# A minibinder for a DUF4806 domain-containing protein

A tryptophan sits on one of the target's helices, with leucines nearby and lysines and arginines all around. What should a binder offer such a mixture of greasy surface and positive charge? The target is a DUF4806 domain-containing protein from Lasiini ants, and the binder has 79 residues in four helices. All structures and outcomes here come from prediction, and real binding may differ.

Target sequence: MIIINLCRLNRFLLPHEKIIIRPADLPALPLTTEEELEKFEKYLSKDDNAGATICYMSQIIGPKDNIKEATYKILRKLISNTLAADFTLKGGKNLSKKCFEKLMLYEVVQGAILEKRSETEVPEIDAATSLWLKQALWRRQDDGSLGKRIKK

Starting binder: SAKKLRKLLKKMRKFRKKERKYEKNEDEEIEDEIMELAEEINKLVNELLTPEEAKEFYSALDDALDFDEAFDKIEALLQ

Predicted complex (target, then binder):
Amino acid sequence: MIIINLCRLNRFLLPHEKIIIRPADLPALPLTTEEELEKFEKYLSKDDNAGATICYMSQIIGPKDNIKEATYKILRKLISNTLAADFTLKGGKNLSKKCFEKLMLYEVVQGAILEKRSETEVPEIDAATSLWLKQALWRRQDDGSLGKRIKK
Amino acid sequence: SAKKLRKLLKKMRKFRKKERKYEKNEDEEIEDEIMELAEEINKLVNELLTPEEAKEFYSALDDALDFDEAFDKIEALLQ
Repeated sequence: MIIINLCRLNRFLLPHEKIIIRPADLPALPLTTEEELEKFEKYLSKDDNAGATICYMSQIIGPKDNIKEATYKILRKLISNTLAADFTLKGGKNLSKKCFEKLMLYEVVQGAILEKRSETEVPEIDAATSLWLKQALWRRQDDGSLGKRIKK
Repeated sequence: SAKKLRKLLKKMRKFRKKERKYEKNEDEEIEDEIMELAEEINKLVNELLTPEEAKEFYSALDDALDFDEAFDKIEALLQ
């Protein structure tokens, strides 16, 4: 089942509520540490939480955003640049970088875009995400500086 | 002051070149070079810019969609 169906079920059950309210028990965003990510992955493993999060994130997407803009808005909301620097989309062959595409978090990114723009092709989301992750080092980190990646 | 700002812009151009290389070939040595350049840029910002100017520098980075847009904003700000 595609995670976007959970968002549609949530809207069906609550048809008259405005979907501008932060879901209950949503962890603080953006995620900044591996521990926060693991906690959020457990939170998203529950269908109601995943669906509510997708609906919440889809509201960030403007009607004139292209796929790159929409993808970047969602990614910036979900994950800090410091944490993003530990990932590539597929995982690294010669780098000790983790695989982003296997996360429930990435299903939320895809789901939020597809909820707003159902005609979107997933490879376009993948390309934007891959580039955004590769560019993490020039973006400002949590401490207000450039260019940090914590290596282990 | 203008000479030091040119030094900062030169480092940022080198950073951009290394970042583009990294995008084509994700390599640990290139990543290490980018991190070294980033630390040099951070030092230059702290040495050359007032706190208000440094805030504007980092705000331009935050506001940009991608690296090329960020660089254009910074270049305009520093010139």

Each mutant is compared with the parent sequence, the best design up to that point.

## Aspartate in place of Glu23

Hypothetically, would this edit make the binder worse or better?

Result: Far worse, by prediction. Glu23, in the binder's first helix, rests against the target's Leu131 and hydrogen-bonds to Gln135 and, through backbone, Lys134. The mutant has no reliable pose. Aspartate keeps the charge but is one carbon shorter, so reach may matter.

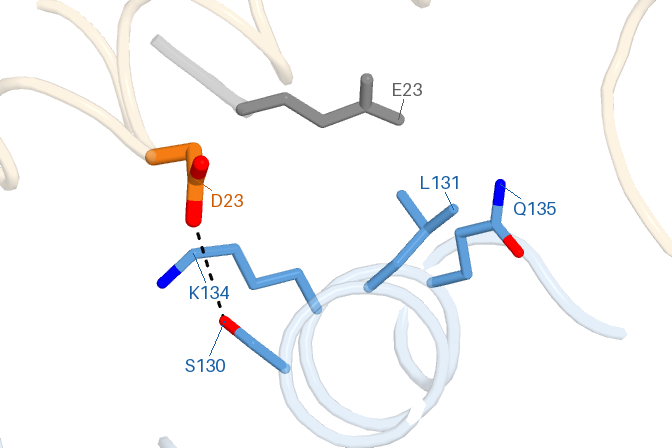
Aspartate in place of Glu23 near the target's Leu131, Lys134 and Gln135, with the old side chain gray, the new orange and target residues blue. The close-ups each come from a single predicted structure, whose polar contacts are dashed; a bond that most other predictions lack is treated as absent in the text.

## Aspartate in place of Glu26, leucine in place of Asp32, tryptophan in place of Phe67

Could you tell me whether these edits improve affinity?

Result: No, predicted affinity drops sharply. The binder's loop residue Glu26 lies against the target's Thr88 and Lys134, Asp32 in helix 2 pairs with target Lys151, and Phe67 in helix 4 touches target Trp138. Shortening, lost charge or added bulk could each explain why the mutant finds no convincing placement.

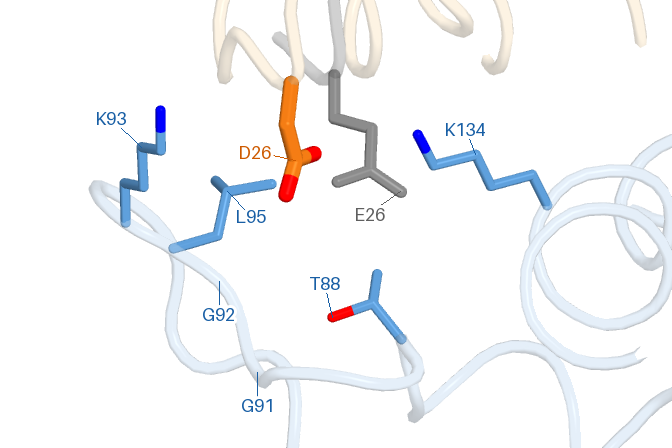
Aspartate in place of Glu26, near target Thr88, Leu95 and Lys134.

## Glutamate in place of Asp32, methionine in place of Phe67

Is it correct that this mutant outperforms the parent sequence?

Result: No, it is predicted to underperform. Glutamate keeps the charge that faces target Lys151, and methionine remains hydrophobic beside target Trp138. Yet the pose becomes uncertain, and the contacts do not say why.

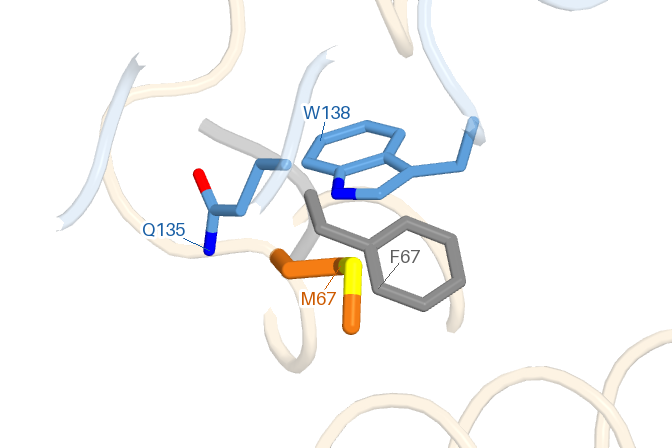
Methionine in place of Phe67, near target Gln135 and Trp138.

## Tyrosine in place of both Glu26 and Asp66

Would these tyrosines weaken or strengthen binding?

Result: They are expected to weaken it greatly. Both sit in binder loops, where Glu26 meets target Lys134 and Asp66 forms a salt bridge with target Lys68. No dependable pose emerges, perhaps because bulky, neutral rings suit these lysines less than acids do.

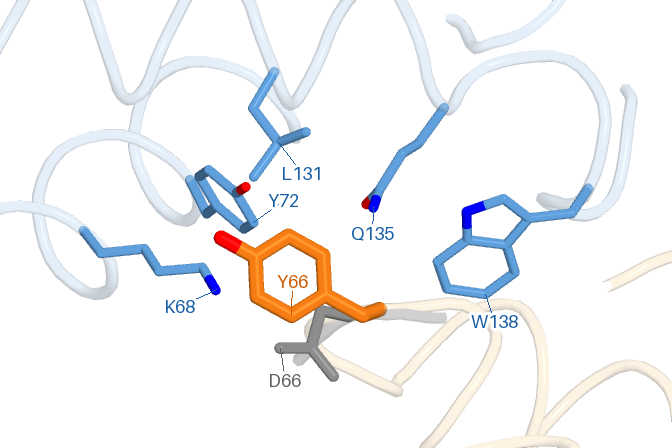
Tyrosine in place of Asp66, overlaid on the parent's pose near target Lys68 and Tyr72.

## Arginine in place of Glu31, isoleucine in place of Tyr58

Can you tell me whether affinity improves here?

Result: No, computed affinity falls steeply. Glu31, in binder helix 2, forms salt bridges with the target's Lys97, Arg149 and Lys151, which would probably repel an arginine. Isoleucine also removes the helix 3 ring lying against target Arg140. The mutant cannot be placed with confidence.

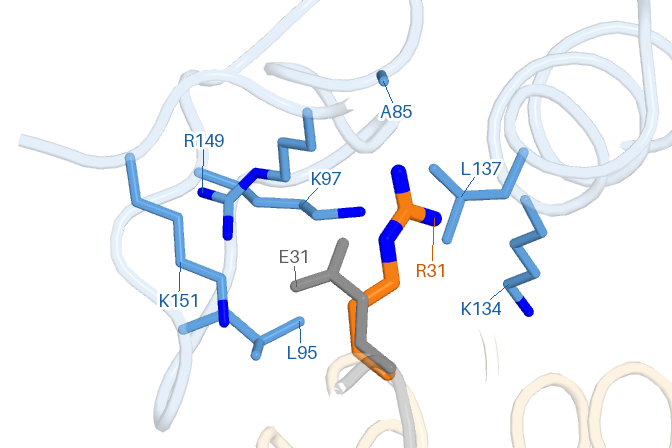
Arginine in place of Glu31, overlaid on the parent's pose near target Lys97, Arg149 and Lys151.

## Leucine in place of Glu31, serine in place of Met35

Is it fair to say this mutant beats the parent sequence?

Result: No, it trails far behind in the prediction, with no settled pose. Both original helix 2 residues touch the target's Leu137 and Arg149. Leucine cannot form salt bridges, and serine is probably too short to cover methionine's patch.

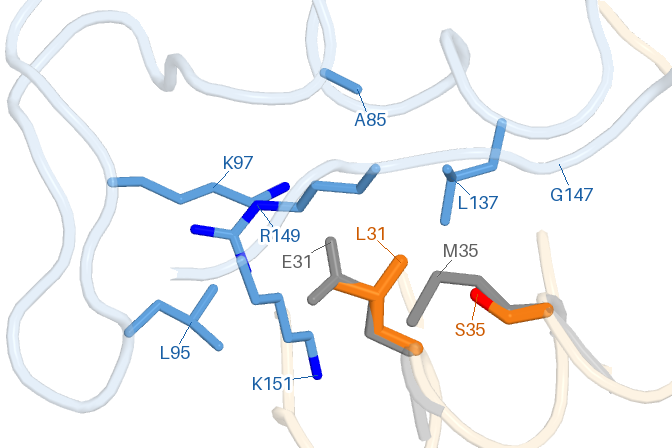
Leucine in place of Glu31 and serine in place of Met35, overlaid on the parent's pose near target Leu137 and Arg149.

## Tyrosine in place of Phe15, methionine in place of Tyr58

Hypothetically, is this binder worse or better?

Result: Much worse, as modelled, and its placement is unclear. Phe15, in binder helix 1, leans on target Trp138, where an added hydroxyl may fit poorly. Methionine meanwhile takes away the flat ring against target Arg140. Either could be responsible.

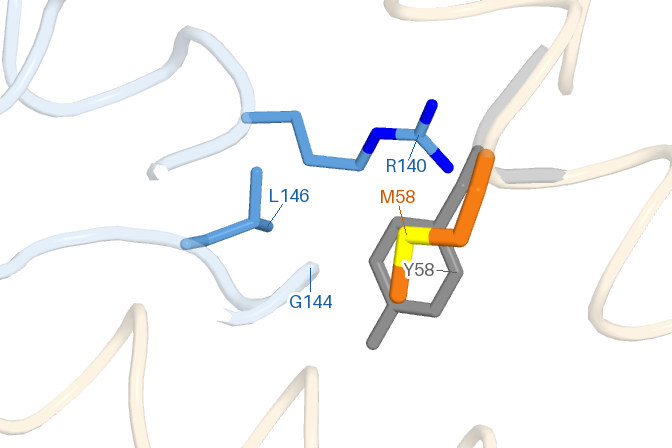
Methionine in place of Tyr58, overlaid on the parent's pose near target Arg140 and Leu146.

## Phenylalanine in place of Glu19, arginine in place of Met35

Could you say whether this pair improves affinity?

Result: Yes, predicted affinity improves, and both edits enter the parent sequence. In binder helix 1, Glu19 touches target Gln135, whereas phenylalanine reaches Leu137 and Trp138, plausibly burying more greasy surface. Arg35 keeps methionine's contact with target Arg149 but not Leu137. Elsewhere, binder Asp32 gains a salt bridge to Arg149, while Asp66 loses its own to Lys68.

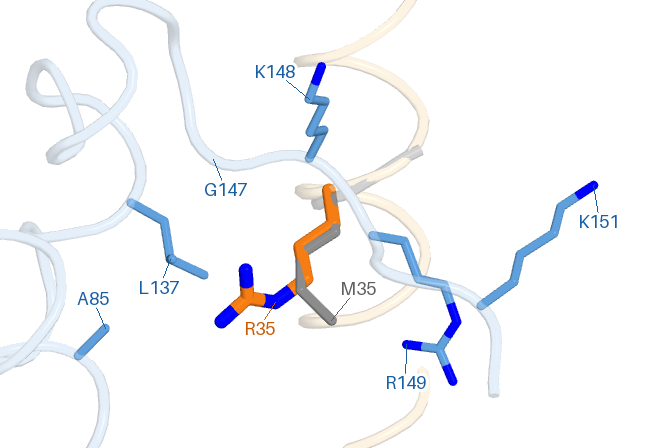
Arginine in place of Met35, near target Leu137, Gly147 and Arg149.

## Leucine in place of Phe15, lysine in place of Arg35, alanine in place of Ser59

Is it true that this mutant outperforms its parent?

Result: No, it is expected to do far worse, and no trustworthy pose appears. Leucine offers target Trp138 less surface than Phe15, and lysine lacks the flat tip of Arg35, which lies against target Arg149. Ser59, in binder helix 3, only grazes target Arg140, so it seems a less likely cause.

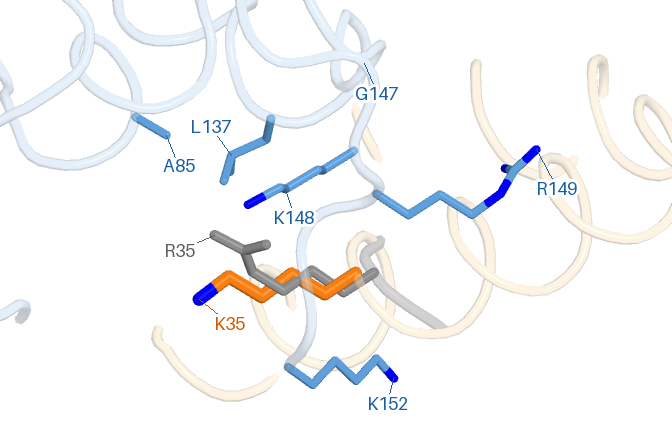
Lysine in place of Arg35, near target Gly147, Lys148 and Arg149.

## Aspartate in place of Glu26, methionine in place of Glu31, phenylalanine in place of Tyr58, alanine in place of Ser59

Would these edits help or hurt binding?

Result: They hurt badly in the prediction, leaving the pose unresolved. The binder gives up Glu31's salt bridge to target Lys97, some reach toward Thr88 and Lys134, and hydroxyls near Arg140. Losing the acid at 31 is a recurring suspect, though never tested alone.

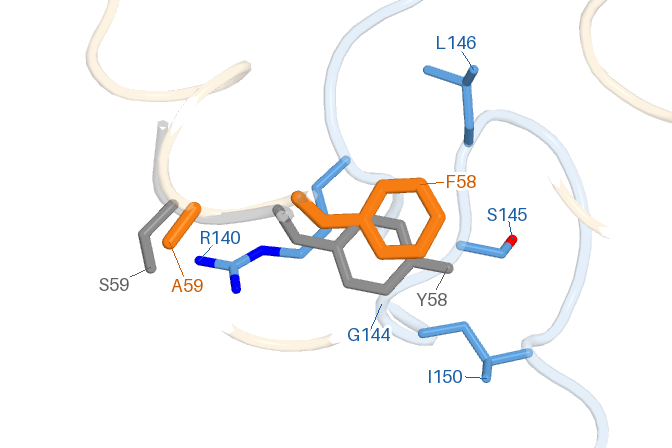
Phenylalanine in place of Tyr58 and alanine in place of Ser59, near target Arg140 and Leu146.

## Methionine in place of Phe67

Can you tell me whether this edit alone improves affinity?

Result: Yes, modelled affinity rises, and Met67 is kept. It touches target Trp138 as phenylalanine does, and binder Ala70 regains contact with that ring, though Glu23 and Asp32 lose contacts. A flexible chain may settle better here. The earlier setback with Met67 therefore probably reflects the accompanying Glu32 or the different parent.

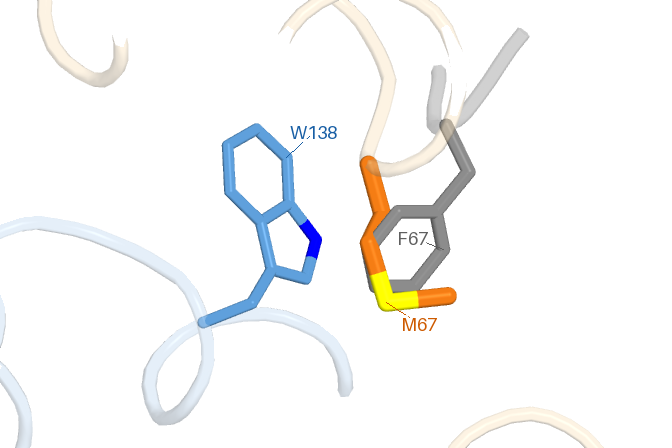
Methionine in place of Phe67, beside target Trp138.

## Glutamate in place of Lys14

Is it correct that this charge reversal outperforms the parent sequence?

Result: No, predicted performance is on par, and Lys14 stays. Neither side chain at this helix 1 position makes lasting contact with the target, which likely explains the indifference.

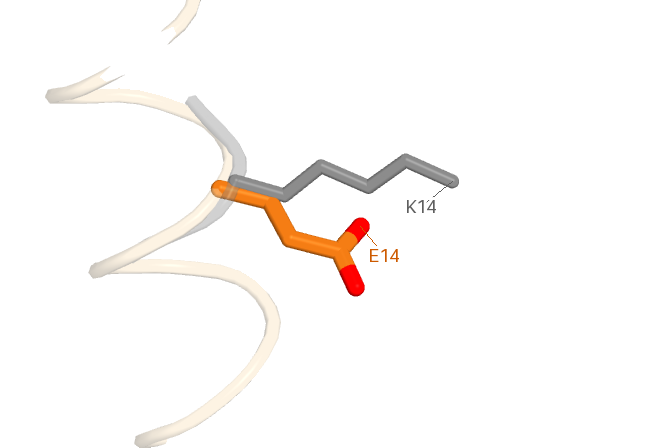
Glutamate in place of Lys14, with no target residue close enough to draw.

## Valine in place of Ala38, alanine in place of Glu39, glycine in place of Asn42, glutamate in place of Asp62

Hypothetically, do these edits make the binder worse or better?

Result: Better, by prediction, and all are carried forward. The pose shifts. In binder helix 2, Val38 extends alanine's contact with target Leu146 to Trp138 and Gly147, perhaps filling spare room. Position 39 stays marginal, and Gly42 surrenders hydrogen bonds to target Ser145 and Leu146. In helix 3, Glu62 trades a salt bridge with target Arg140 for a hydrogen bond to Asn81 and contact with Arg76 and Arg139. The credit cannot be divided.

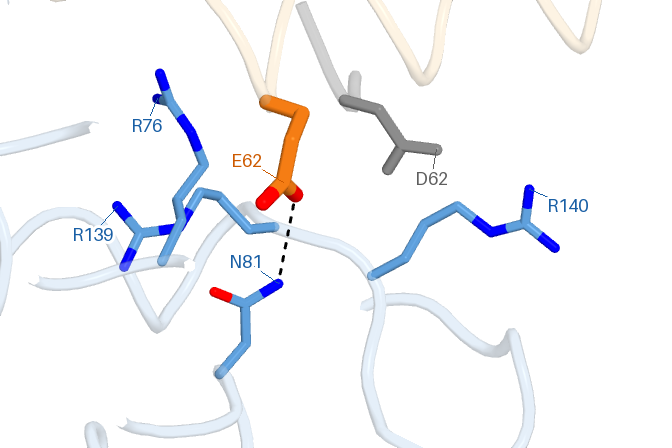
Glutamate in place of Asp62, near target Arg76, Asn81, Arg139 and Arg140.

## Isoleucine in place of Glu26, alanine in place of Asp32, arginine in place of Leu65

Could you tell me whether affinity improves with this set?

Result: No, computed affinity plunges, and no clear pose remains. The binder loses acids facing target Lys134 and Arg149. Its loop residue Leu65 nestles against target Lys68, Glu69 and Tyr72, where arginine may fit less snugly.

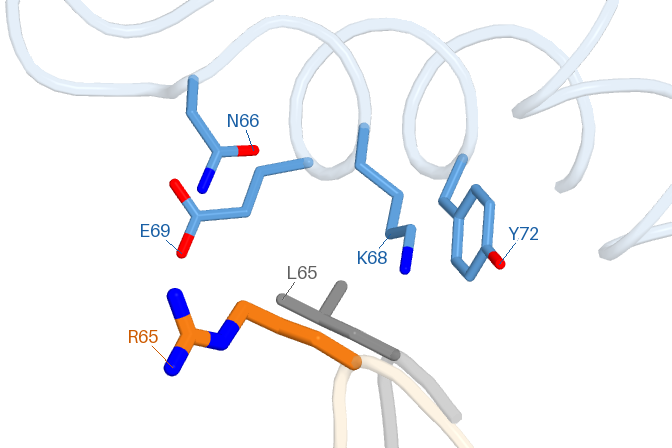
Arginine in place of Leu65, overlaid on the parent's pose near target Lys68, Glu69 and Tyr72.

## Methionine in place of Leu61, tyrosine in place of Asp63

Is it fair to say this helix 3 mutant outperforms its parent?

Result: Yes, it is predicted to, and it becomes the parent sequence. Met61 keeps leucine's packing and backbone hydrogen bond with target Trp138 but loses Leu146. Asp63 only brushes target Arg76, while tyrosine rests against it. Aromatic rings pair well with arginine, so this may contribute.

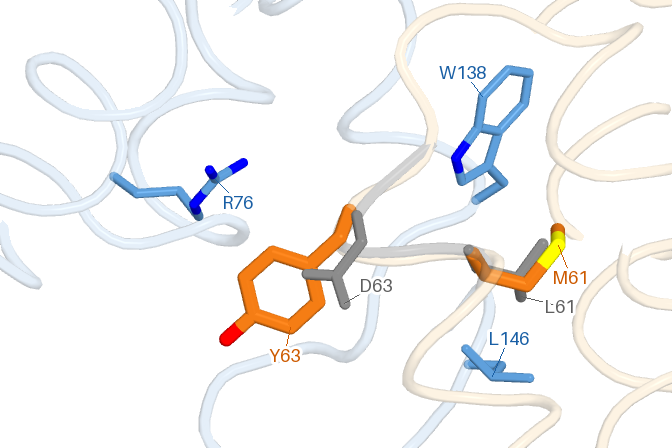
Methionine in place of Leu61 and tyrosine in place of Asp63, near target Arg76, Trp138 and Leu146.

## Isoleucine in place of Ala60, leucine in place of Met61, valine in place of Ala70

Would these edits weaken or strengthen binding?

Result: They are expected to strengthen it, and all are retained. The restored Leu61 recovers target Leu146, and Val70 in helix 4 reaches target Trp138, which Ala70 no longer steadily touches. Position 60, in helix 3, stays clear of the target. Fuller hydrophobic packing is a plausible reason.

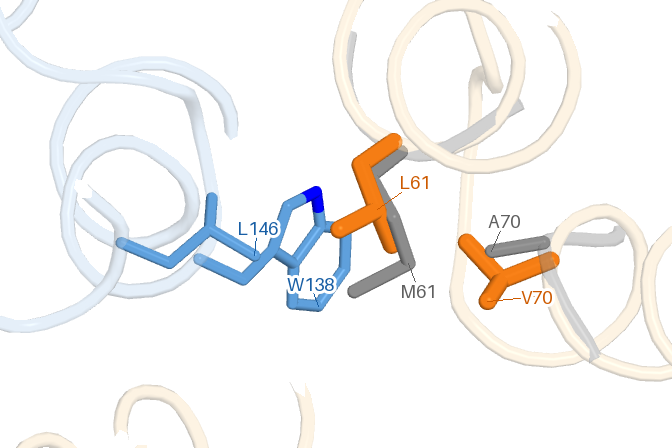
Leucine in place of Met61 and valine in place of Ala70, near target Trp138 and Leu146.

## Arginine in place of both Lys10 and Leu61, tyrosine in place of Phe71, valine in place of Ile74

Can you say whether this combination improves affinity?

Result: No, predicted affinity drops, and the parent sequence stands. Only position 61 steadily touches the target. Arg61 reaches target Arg139 and Gln141 and still meets Trp138, but loses the backbone hydrogen bond to it and the contact with Leu146. The pose shifts, parting binder Phe19 from Trp138 and Glu31 from Arg149. Charge in this greasy spot may be the cause, though the other edits could disturb the fold.

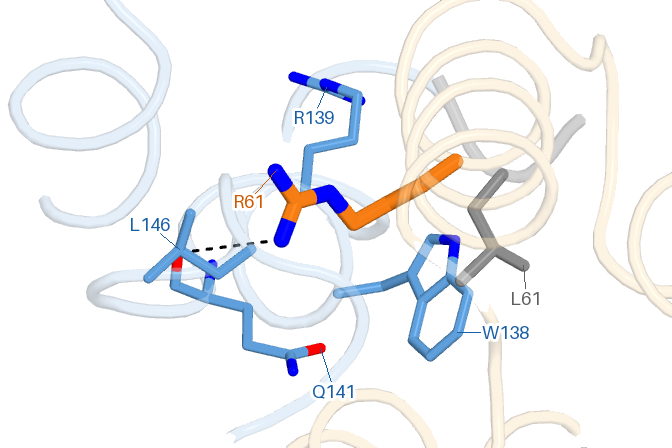
Arginine in place of Leu61, near target Trp138, Arg139, Gln141 and Leu146.

## What does this target want?

The best design is the mutant that brings in Ile60, Leu61 and Val70. It has a confidently modelled interface and is predicted to bind far better than the starting binder.

Final binder: SAKKLRKLLKKMRKFRKKFRKYEKNEDEEIEDEIRELVAEIGKLVNELLTPEEAKEFYSILEYALDMDEVFDKIEALLQ

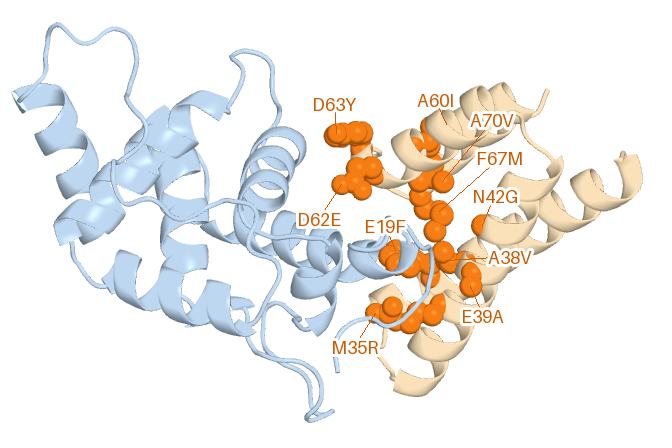
The final complex, target pale blue and binder pale orange, with side chains that differ from the start as orange spheres.

The predictions favor a hydrophobic cradle for target Trp138, built from the binder's Phe15, Phe19, Val38, Leu61, Met67 and Val70. Beside it, binder Tyr22 and Ile34 cover target Leu137, and Leu65 meets Tyr72. Tyrosines at 58 and 63 lie against target Arg140 and Arg76, and Glu62 hydrogen-bonds to Asn81.

On the charged rim, they favor binder glutamates at 23 and 26 near target Lys134, Glu31 paired with Lys97 and Arg149, and Asp32 paired with Arg149. Binder Arg35 is accommodated despite the like charges, possibly because it hydrogen-bonds to the backbone of target Gly147 and Lys148.

They disfavor shortening Glu23. Less certainly, since these edits come in groups, they disfavor replacing Glu26, Glu31, Asp32, Phe15 or Tyr58, and putting arginine at 61 or 65.